# Side-chain swaps in a minibinder against an Actinosynnema peptidase M41 domain-containing protein

The target was a peptidase M41 domain-containing protein from Actinosynnema.

Target sequence: MDTPRLALTGTAHHEAGHAVIALALGGTVRAIRLTRVGGDWRGDIGLRFPDDPQVVPDLVVAMLAGAHAERHWHELHRPRRAHYPYDIDAGTAWDRDQAHELLAALPRHQRPAHHELDARAARLVVAHWARVEHLAARLIQHKQPSA

Starting binder: ELEEDFVEPSDDGSTYKAILVYFDDDDDDDDDAIVIFFDKDGNIVEEQDVEDPDDAAVRDPDGNLVIFARRR

In silico complex, binder last:
């Protein structure tokens, strides 16, 4: 798989992870935007949950799900002959920073540990993998139709 | 607002969730978009190309109208 297709694939799974997990947790998705800049792809997503402190942990889980979906795809398809040039942790720092900010806004006694929500995101991505993979495949196929 | 072009699923007998996906490619002047419709269980049930994403309207998961910026 060449680098431009690998970039789109990583980004598509990242955004699909956000979207599928947000829907599973009762949130909504306003839009996904996939932007090609030169030989690279970037993604944006608008997640929407009720304005209720009790749903903030679910929103955080959905925000952390993008990196987990991208990582899970890479683990399943561990391309022995392909190099994945992206540092997933560096490319997902924004999601983690936003998650920390959301949690910091909660009262301390209602504030779950970040690592617990991160583990929950990983489990949900695996549990919903068929839906994540299906959505990601549709995003990829739209830009790179198969023969 | 008075003007809209709805992008709706072919079978509108139930509530659907919809996600608008924009593709913005700087190598090409063509912006394009698709709308992906999901059932209440989170399965994809339909996809539609959006002919003019700047003029399209989509219902949010609660059925509210979402209007994109109108051009020209």
């Amino acid at each position: 798989m060449d680098t431009p297709r690998l970039a789109l694939t990583g980004t598509a799974h990242h955004e699909a992870g956000h979207a599928v997990i947000a829907l599973a947790l009762g949130g909504t998705v306003r839009a996904i935007r996939l932007t090609r800049v030169g030989g690279d792809w970037r993604g944006d997503i608008g997640l929407r949950f009720p304005d209720d402190p009790q749903v903030v942990p679910d929103l955080v889980v959905a925000m952390l799900a993008g990196a987990h979906a991208e990582r899970h795809w890479h683990e399943l398809h561990r391309p022995r002959r392909a190099h994945y040039p992206y540092d997933i942790d560096a490319g997902t720092a924004w999601d983690r920073d936003q998650a920390h900010e959301l949690l910091a806004a909660l009262p301390r006694h209602q504030r779950p540990a970040h690592h617990e929500l991160d583990a929950r995101a990983a489990r949900l991505v695996v549990a919903h993998w068929a839906r994540v993979e299906h959505l990601a495949a549709r995003l990829i196929q739209h830009k790179q139709p198969s023969a | 607002e008075l003007e809209e072009d709805f992008v709706e699923p072919s079978d509108d007998g139930s509530t659907y969730k919809a996600i608008l996906v924009y593709f913005d490619d700087d190598d090409d002047d063509d912006d394009d978009a698709i709308v992906i419709f999901f059932d209440k269980d989170g399965n994809i049930v339909e996809e539609q190309d959006v002919e003019d994403p700047d003029d399209a309207a989509v219902r949010d998961p609660d059925g509210n109208l979402v209007i994109f910026a109108r051009r020209r």

Nothing here was measured; every structure and every effect on binding is a computed prediction.

## Lys17→Phe/Phe23→Leu/Asp32→Glu/Asn43→Leu

These swaps rendered the binder far less potent in predicted binding, and no reliable complex emerged. Binder Phe23 had rested against target Leu34, His142 and Lys143, while Asp32 hydrogen-bonded to that histidine. Lys17 had touched target Leu23, and Asn43 had bonded to target Arg131. Disturbing the His142 patch was one plausible cause, though no swap was isolated.

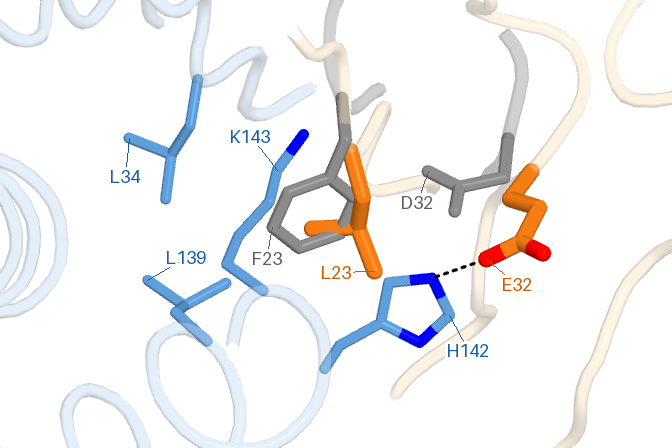
Phe23→Leu and Asp32→Glu, with old side chains gray, new ones orange, and target Leu34, Leu139, His142 and Lys143 blue. These views use one predicted model apiece and draw its polar contacts as dashes; the discussion ignores those that don't recur across predictions.

## Glu47→Arg

For this variant, expected binding was on par with the starting design's. The charge reversal removed a salt bridge to target Arg138, but the pose shifted and binder Glu8 formed one with target Arg48, perhaps compensating. The start remained the working design.

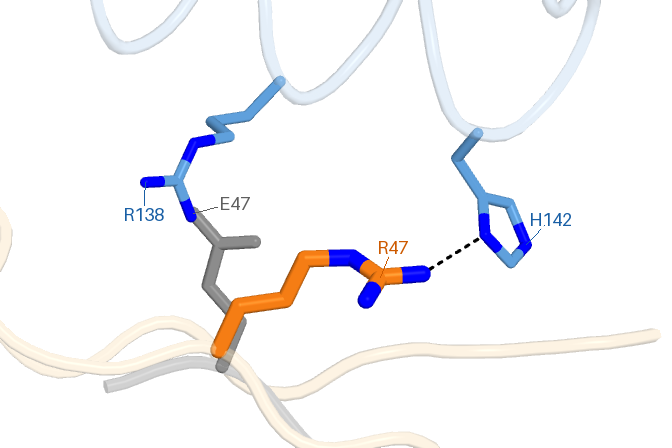
Glu47→Arg beside target Arg138 and His142.

## Lys17→Leu/Asp25→Glu/Asp27→Met/Pro61→Asn

Modelling suggested that this set would leave the binder far less potent, with no dependable pose. Binder Asp25 and Asp27 had both formed salt bridges with target Arg36, Lys17 had leaned on target Leu23, and Pro61 had no lasting contact. Reshaping the acidic cluster around Arg36 may have contributed.

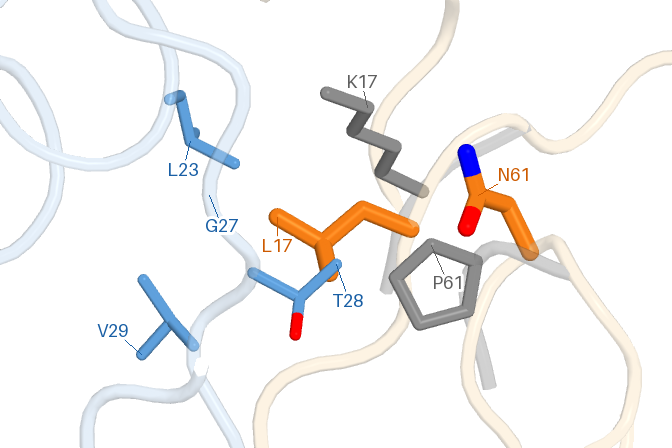
Lys17→Leu and Pro61→Asn with target Leu23, Gly27, Thr28 and Val29.

## Val7→Pro

In predicted binding, this variant was improved, and it became the working design. Valine had made no steady contact, and proline only grazed target Arg30. The pose moved, however: binder Glu1 gained a backbone hydrogen bond to target Ile45, despite nearing the like-charged target Asp44, and binder Leu2 met target Leu47. Proline restricts the backbone, so it may have helped by steering the N-terminal loop onto the target.

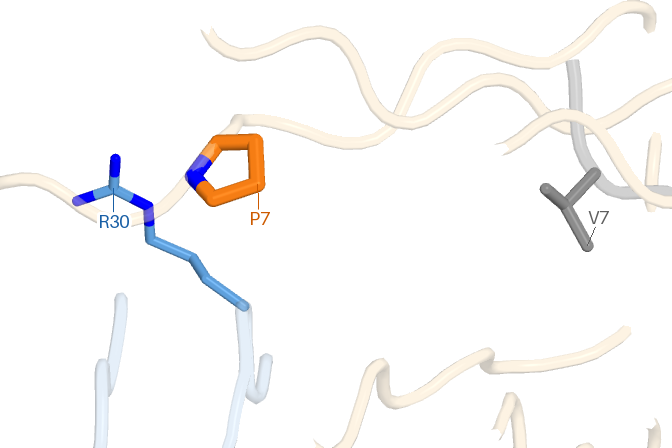
Val7→Pro near target Arg30, with the old binder laid onto the new pose.

## Phe38→Ile

Set against the working design, this swap matched it in computed binding and was not kept. Phenylalanine had spanned target Leu23 and Leu135, whereas isoleucine reached only Leu23. A smaller hydrophobic group apparently sufficed on this helical surface.

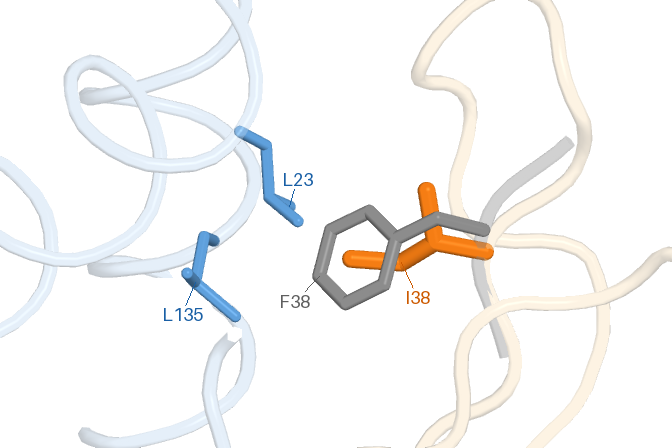
Phe38→Ile with target Leu23 and Leu135.

## Glu1→Lys/Phe6→Trp/Asp24→Asn/Asp49→Glu

These swaps left predicted binding neither stronger nor weaker and were set aside. Binder Phe6 had lain across the target's strands near Arg30 and Ile45; tryptophan instead sat against its helices near Leu23 and Arg131. Binder residues 1 and 2 lost contacts, Asn24 added a hydrogen bond to target Arg33, and residue 49 stayed peripheral. The N-terminal loop seemed able to settle in different places.

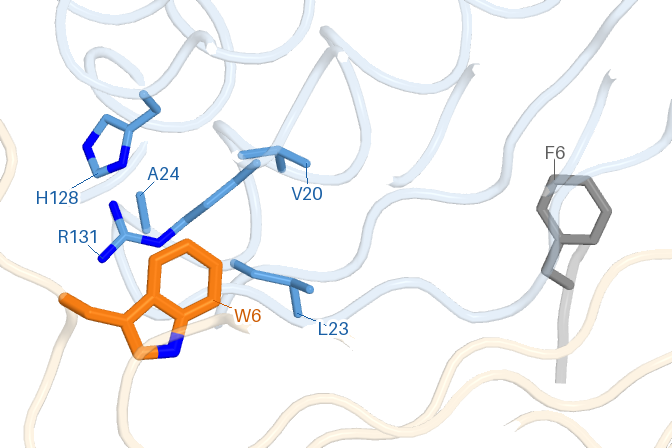
Phe6→Trp with target Val20, Leu23, Ala24, His128 and Arg131, the old binder laid onto the new pose.

## Glu4→Val/Leu20→Pro/Ile34→Val/Asn43→Leu

This variant was expected to bind about as well as the working design, which stayed in place. Binder Pro20 retained backbone bonding to target Ile32, presumably through its carbonyl, since proline has no amide hydrogen. Leu43 exchanged a hydrogen bond to target Arg131 for packing, Val4 found target Leu59 and Met63, and the shorter Val34 nearly lost target His142. Gains and losses may have cancelled.

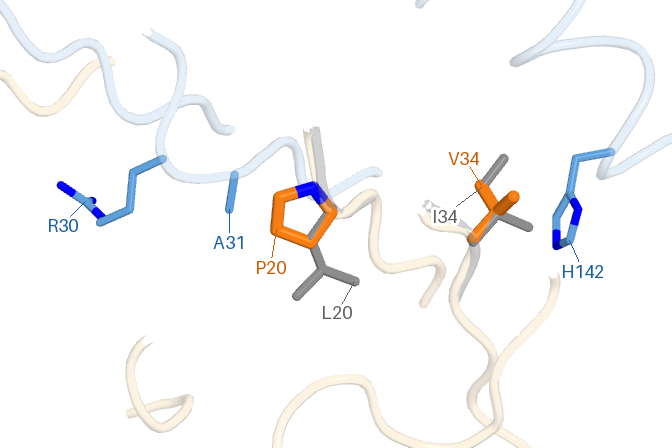
Leu20→Pro and Ile34→Val with target Arg30, Ala31 and His142.

## Glu47→Ala

The prediction suggested an equally potent binder, so the swap was not adopted. Alanine lay against target Arg138 where glutamate had formed a salt bridge. Together with the arginine variant, this implied that the ion pair added little, as is common when charges must shed water to meet.

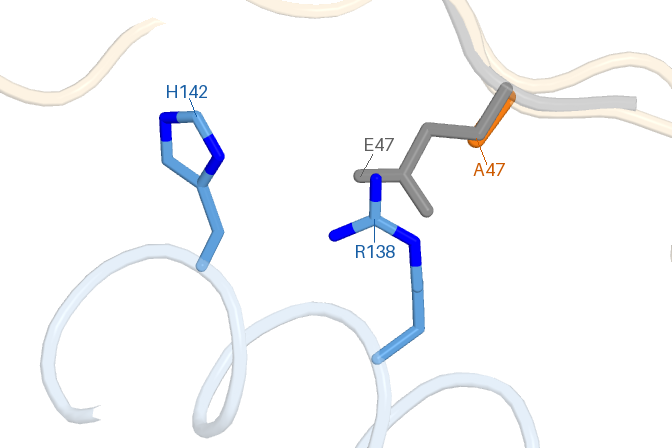
Glu47→Ala beside target Arg138 and His142.

## Pro7→Val/Asp30→Lys/Ile36→Glu/Phe38→Ile

Modelled binding was severely impaired, and the binder could not be placed with confidence. The set undid the helpful proline and put a charge at binder position 36, which had skirted target Leu135 and Leu139. Either could have hurt. Phe38→Ile had been tolerated alone, and binder Asp30 had no regular target partner.

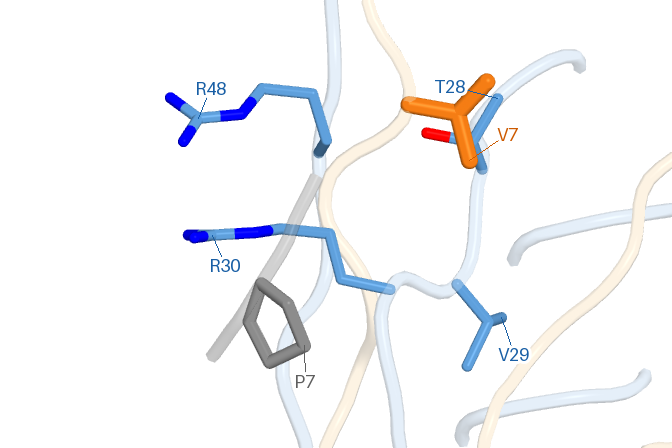
Pro7→Val near target Thr28, Val29, Arg30 and Arg48, with the variant laid onto the earlier pose.

## Ile19→Lys/Ile34→Thr/Phe38→Glu/Asn43→Glu

This set fell far short of the working design in predicted binding and gave no trustworthy pose. Binder Ile19 had covered target Val29, Ala31 and Ile32, and Phe38 had covered target Leu23 and Leu135. Burying charges on those nonpolar surfaces was probably costly, although the other swaps also altered partners of target His142 and Arg131.

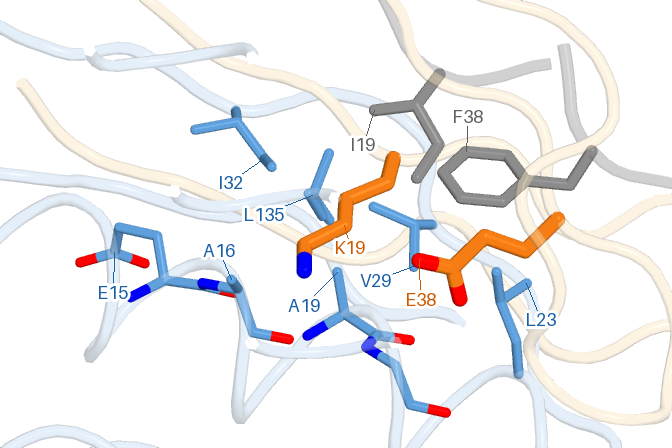
Ile19→Lys and Phe38→Glu near target Leu23, Val29, Ile32 and Leu135, with the variant laid onto the earlier pose.

## Tyr22→Ile/Asp26→Glu/Glu46→Asp/Glu47→Ser

These swaps made the binder more potent in the prediction, and all were carried forward. Binder Ile22 preserved the backbone bonds to target Ile32 and Leu34, as Glu26 did to target Arg36. Ser47 replaced the salt bridge to target Arg138 with a hydrogen bond, and residue 46 stayed off the interface. Isoleucine's preference for strands may have helped, but the contacts, which included salt bridges lost elsewhere, did not explain the gain.

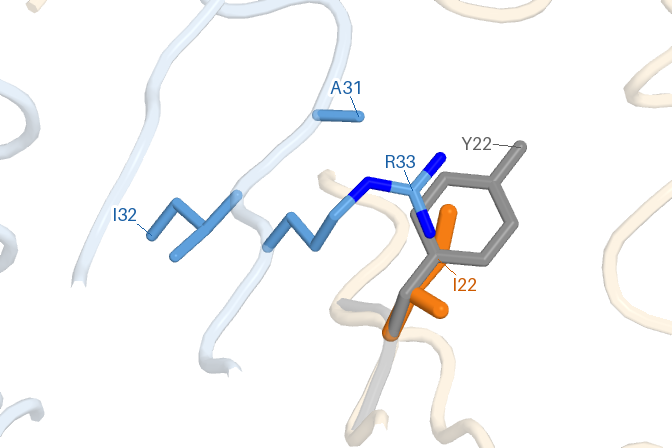
Tyr22→Ile alongside target Ala31, Ile32 and Arg33.

## Asp11→Thr/Asp31→Pro

Expected binding was level with the working design's, and the pair was dropped. Both positions lay in binder loops, without sustained target contact before or after.

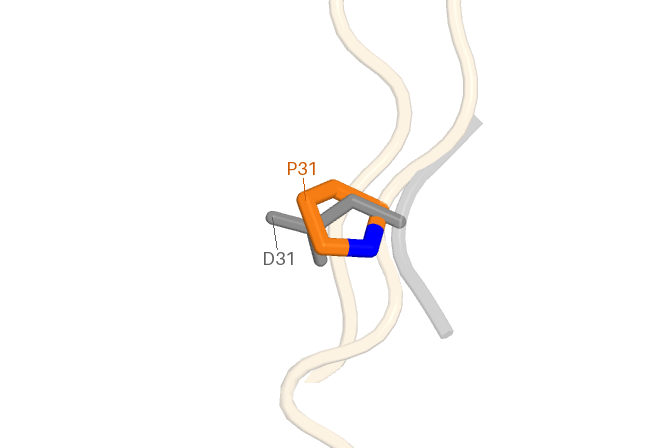
Asp31→Pro, with no target residue close enough to draw.

## Pro7→Tyr/Ala18→Leu/Asp32→Ile/Phe38→Lys

Relative to the working design, this variant was predicted to be much less potent, and its pose was uncertain. Binder Asp32 had hydrogen-bonded to target His142 and paired with target Lys143, which isoleucine's side chain cannot do. Lys38 brought charge to a position facing target leucines, Pro7 was lost, and Ala18, which had brushed target Val29, was enlarged. Any of these might have contributed.

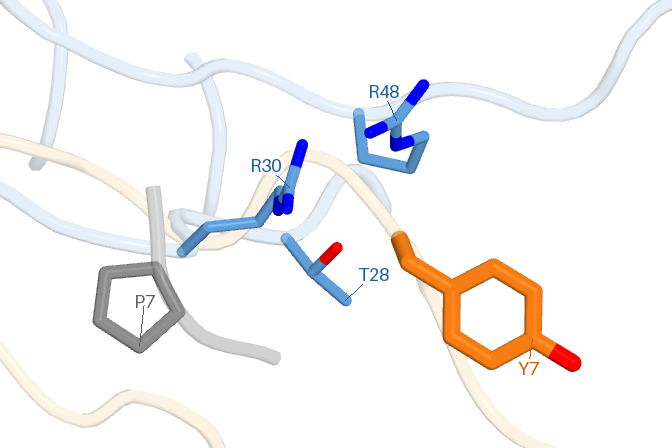
Pro7→Tyr near target Thr28, Arg30 and Arg48, with the variant laid onto the earlier pose.

## Asp24→Asn

Computed binding was essentially unchanged, so aspartate stayed. Asparagine kept the backbone bonds to target Leu34 and Arg36 and added packing and a hydrogen bond with target Arg33. The main chain seemed to matter more here than the charge.

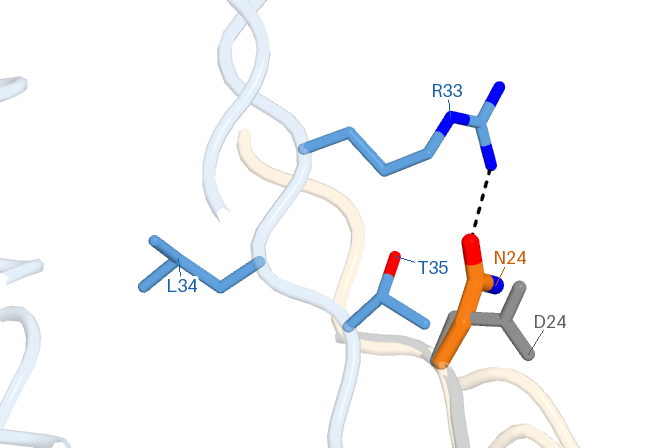
Asp24→Asn with target Arg33, Leu34 and Thr35.

## Ser10→Lys/Asp31→Pro/Ala33→Gly/Ala69→Pro

This variant outperformed the working design in predicted binding and replaced it. None of the old residues had steadily touched the target, and of the new ones only Gly33 grazed it, at His142. Elsewhere, binder Leu2 gained packing with target Ile45, and Ser47 with target Arg138. Altered backbone preferences may have seated the binder better, but no single swap could be credited.

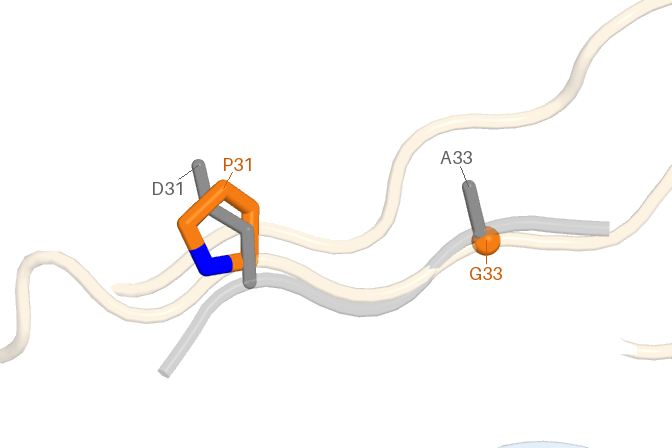
Ala33→Gly and Asp31→Pro, with no target residue near enough to draw.

## Glu1→Ser/Asp11→Thr

These swaps strengthened predicted binding and were both kept. Neither loop position held a steady target contact in the working design or the variant, so the contacts offered no explanation. Asp11→Thr had earlier been part of a neutral pair, but in a different background.

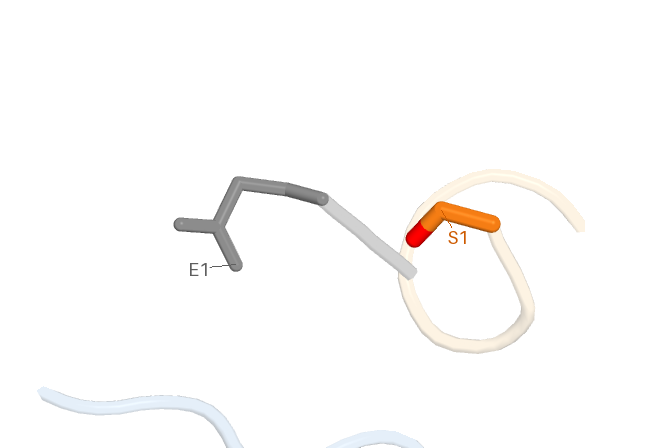
Glu1→Ser, with the old binder laid onto the new pose and no target residue close enough to draw.

## What the target wants from a binder

The last variant was the best overall, with a confidently modelled interface and predicted binding far better than the start's. It carried Glu1→Ser/Val7→Pro/Ser10→Lys/Asp11→Thr/Tyr22→Ile/Asp26→Glu/Asp31→Pro/Ala33→Gly/Glu46→Asp/Glu47→Ser/Ala69→Pro.

Final binder: SLEEDFPEPKTDGSTYKAILVIFDDEDDDDPDGIVIFFDKDGNIVDSQDVEDPDDAAVRDPDGNLVIFPRRR

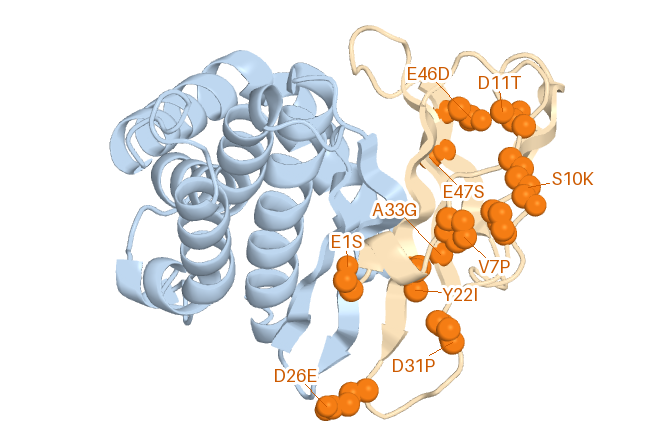
The final complex, with the target pale blue, the binder pale orange and side chains that differ from the start as orange spheres.

The predictions favored a binder that paired backbone to backbone with target Ile32, Leu34 and Arg36 through positions 20, 22, 24 and 26, where side chains had some freedom. Beside that pairing, they favored hydrophobic binder residues: Ile19 and Val21 on target Ile32, Phe23 and Ile34 around target His142, and Phe38 and Ile44 on target Leu135. Polar contacts completed the site, from binder Asp32 to target His142 and Lys143, and from Asn43 to target Arg131, although leucine at 43 was tolerated in one set. Binder position 47 needed no charge, and proline at 7 was the only swap to improve predicted binding alone.

The predictions disfavored sets that put charges at binder positions 19, 36 or 38, removed Pro7, replaced Phe23 or Asp32, or changed Lys17 along with the acids facing target Arg36. Because those swaps came in groups, the warnings apply most firmly to the combinations.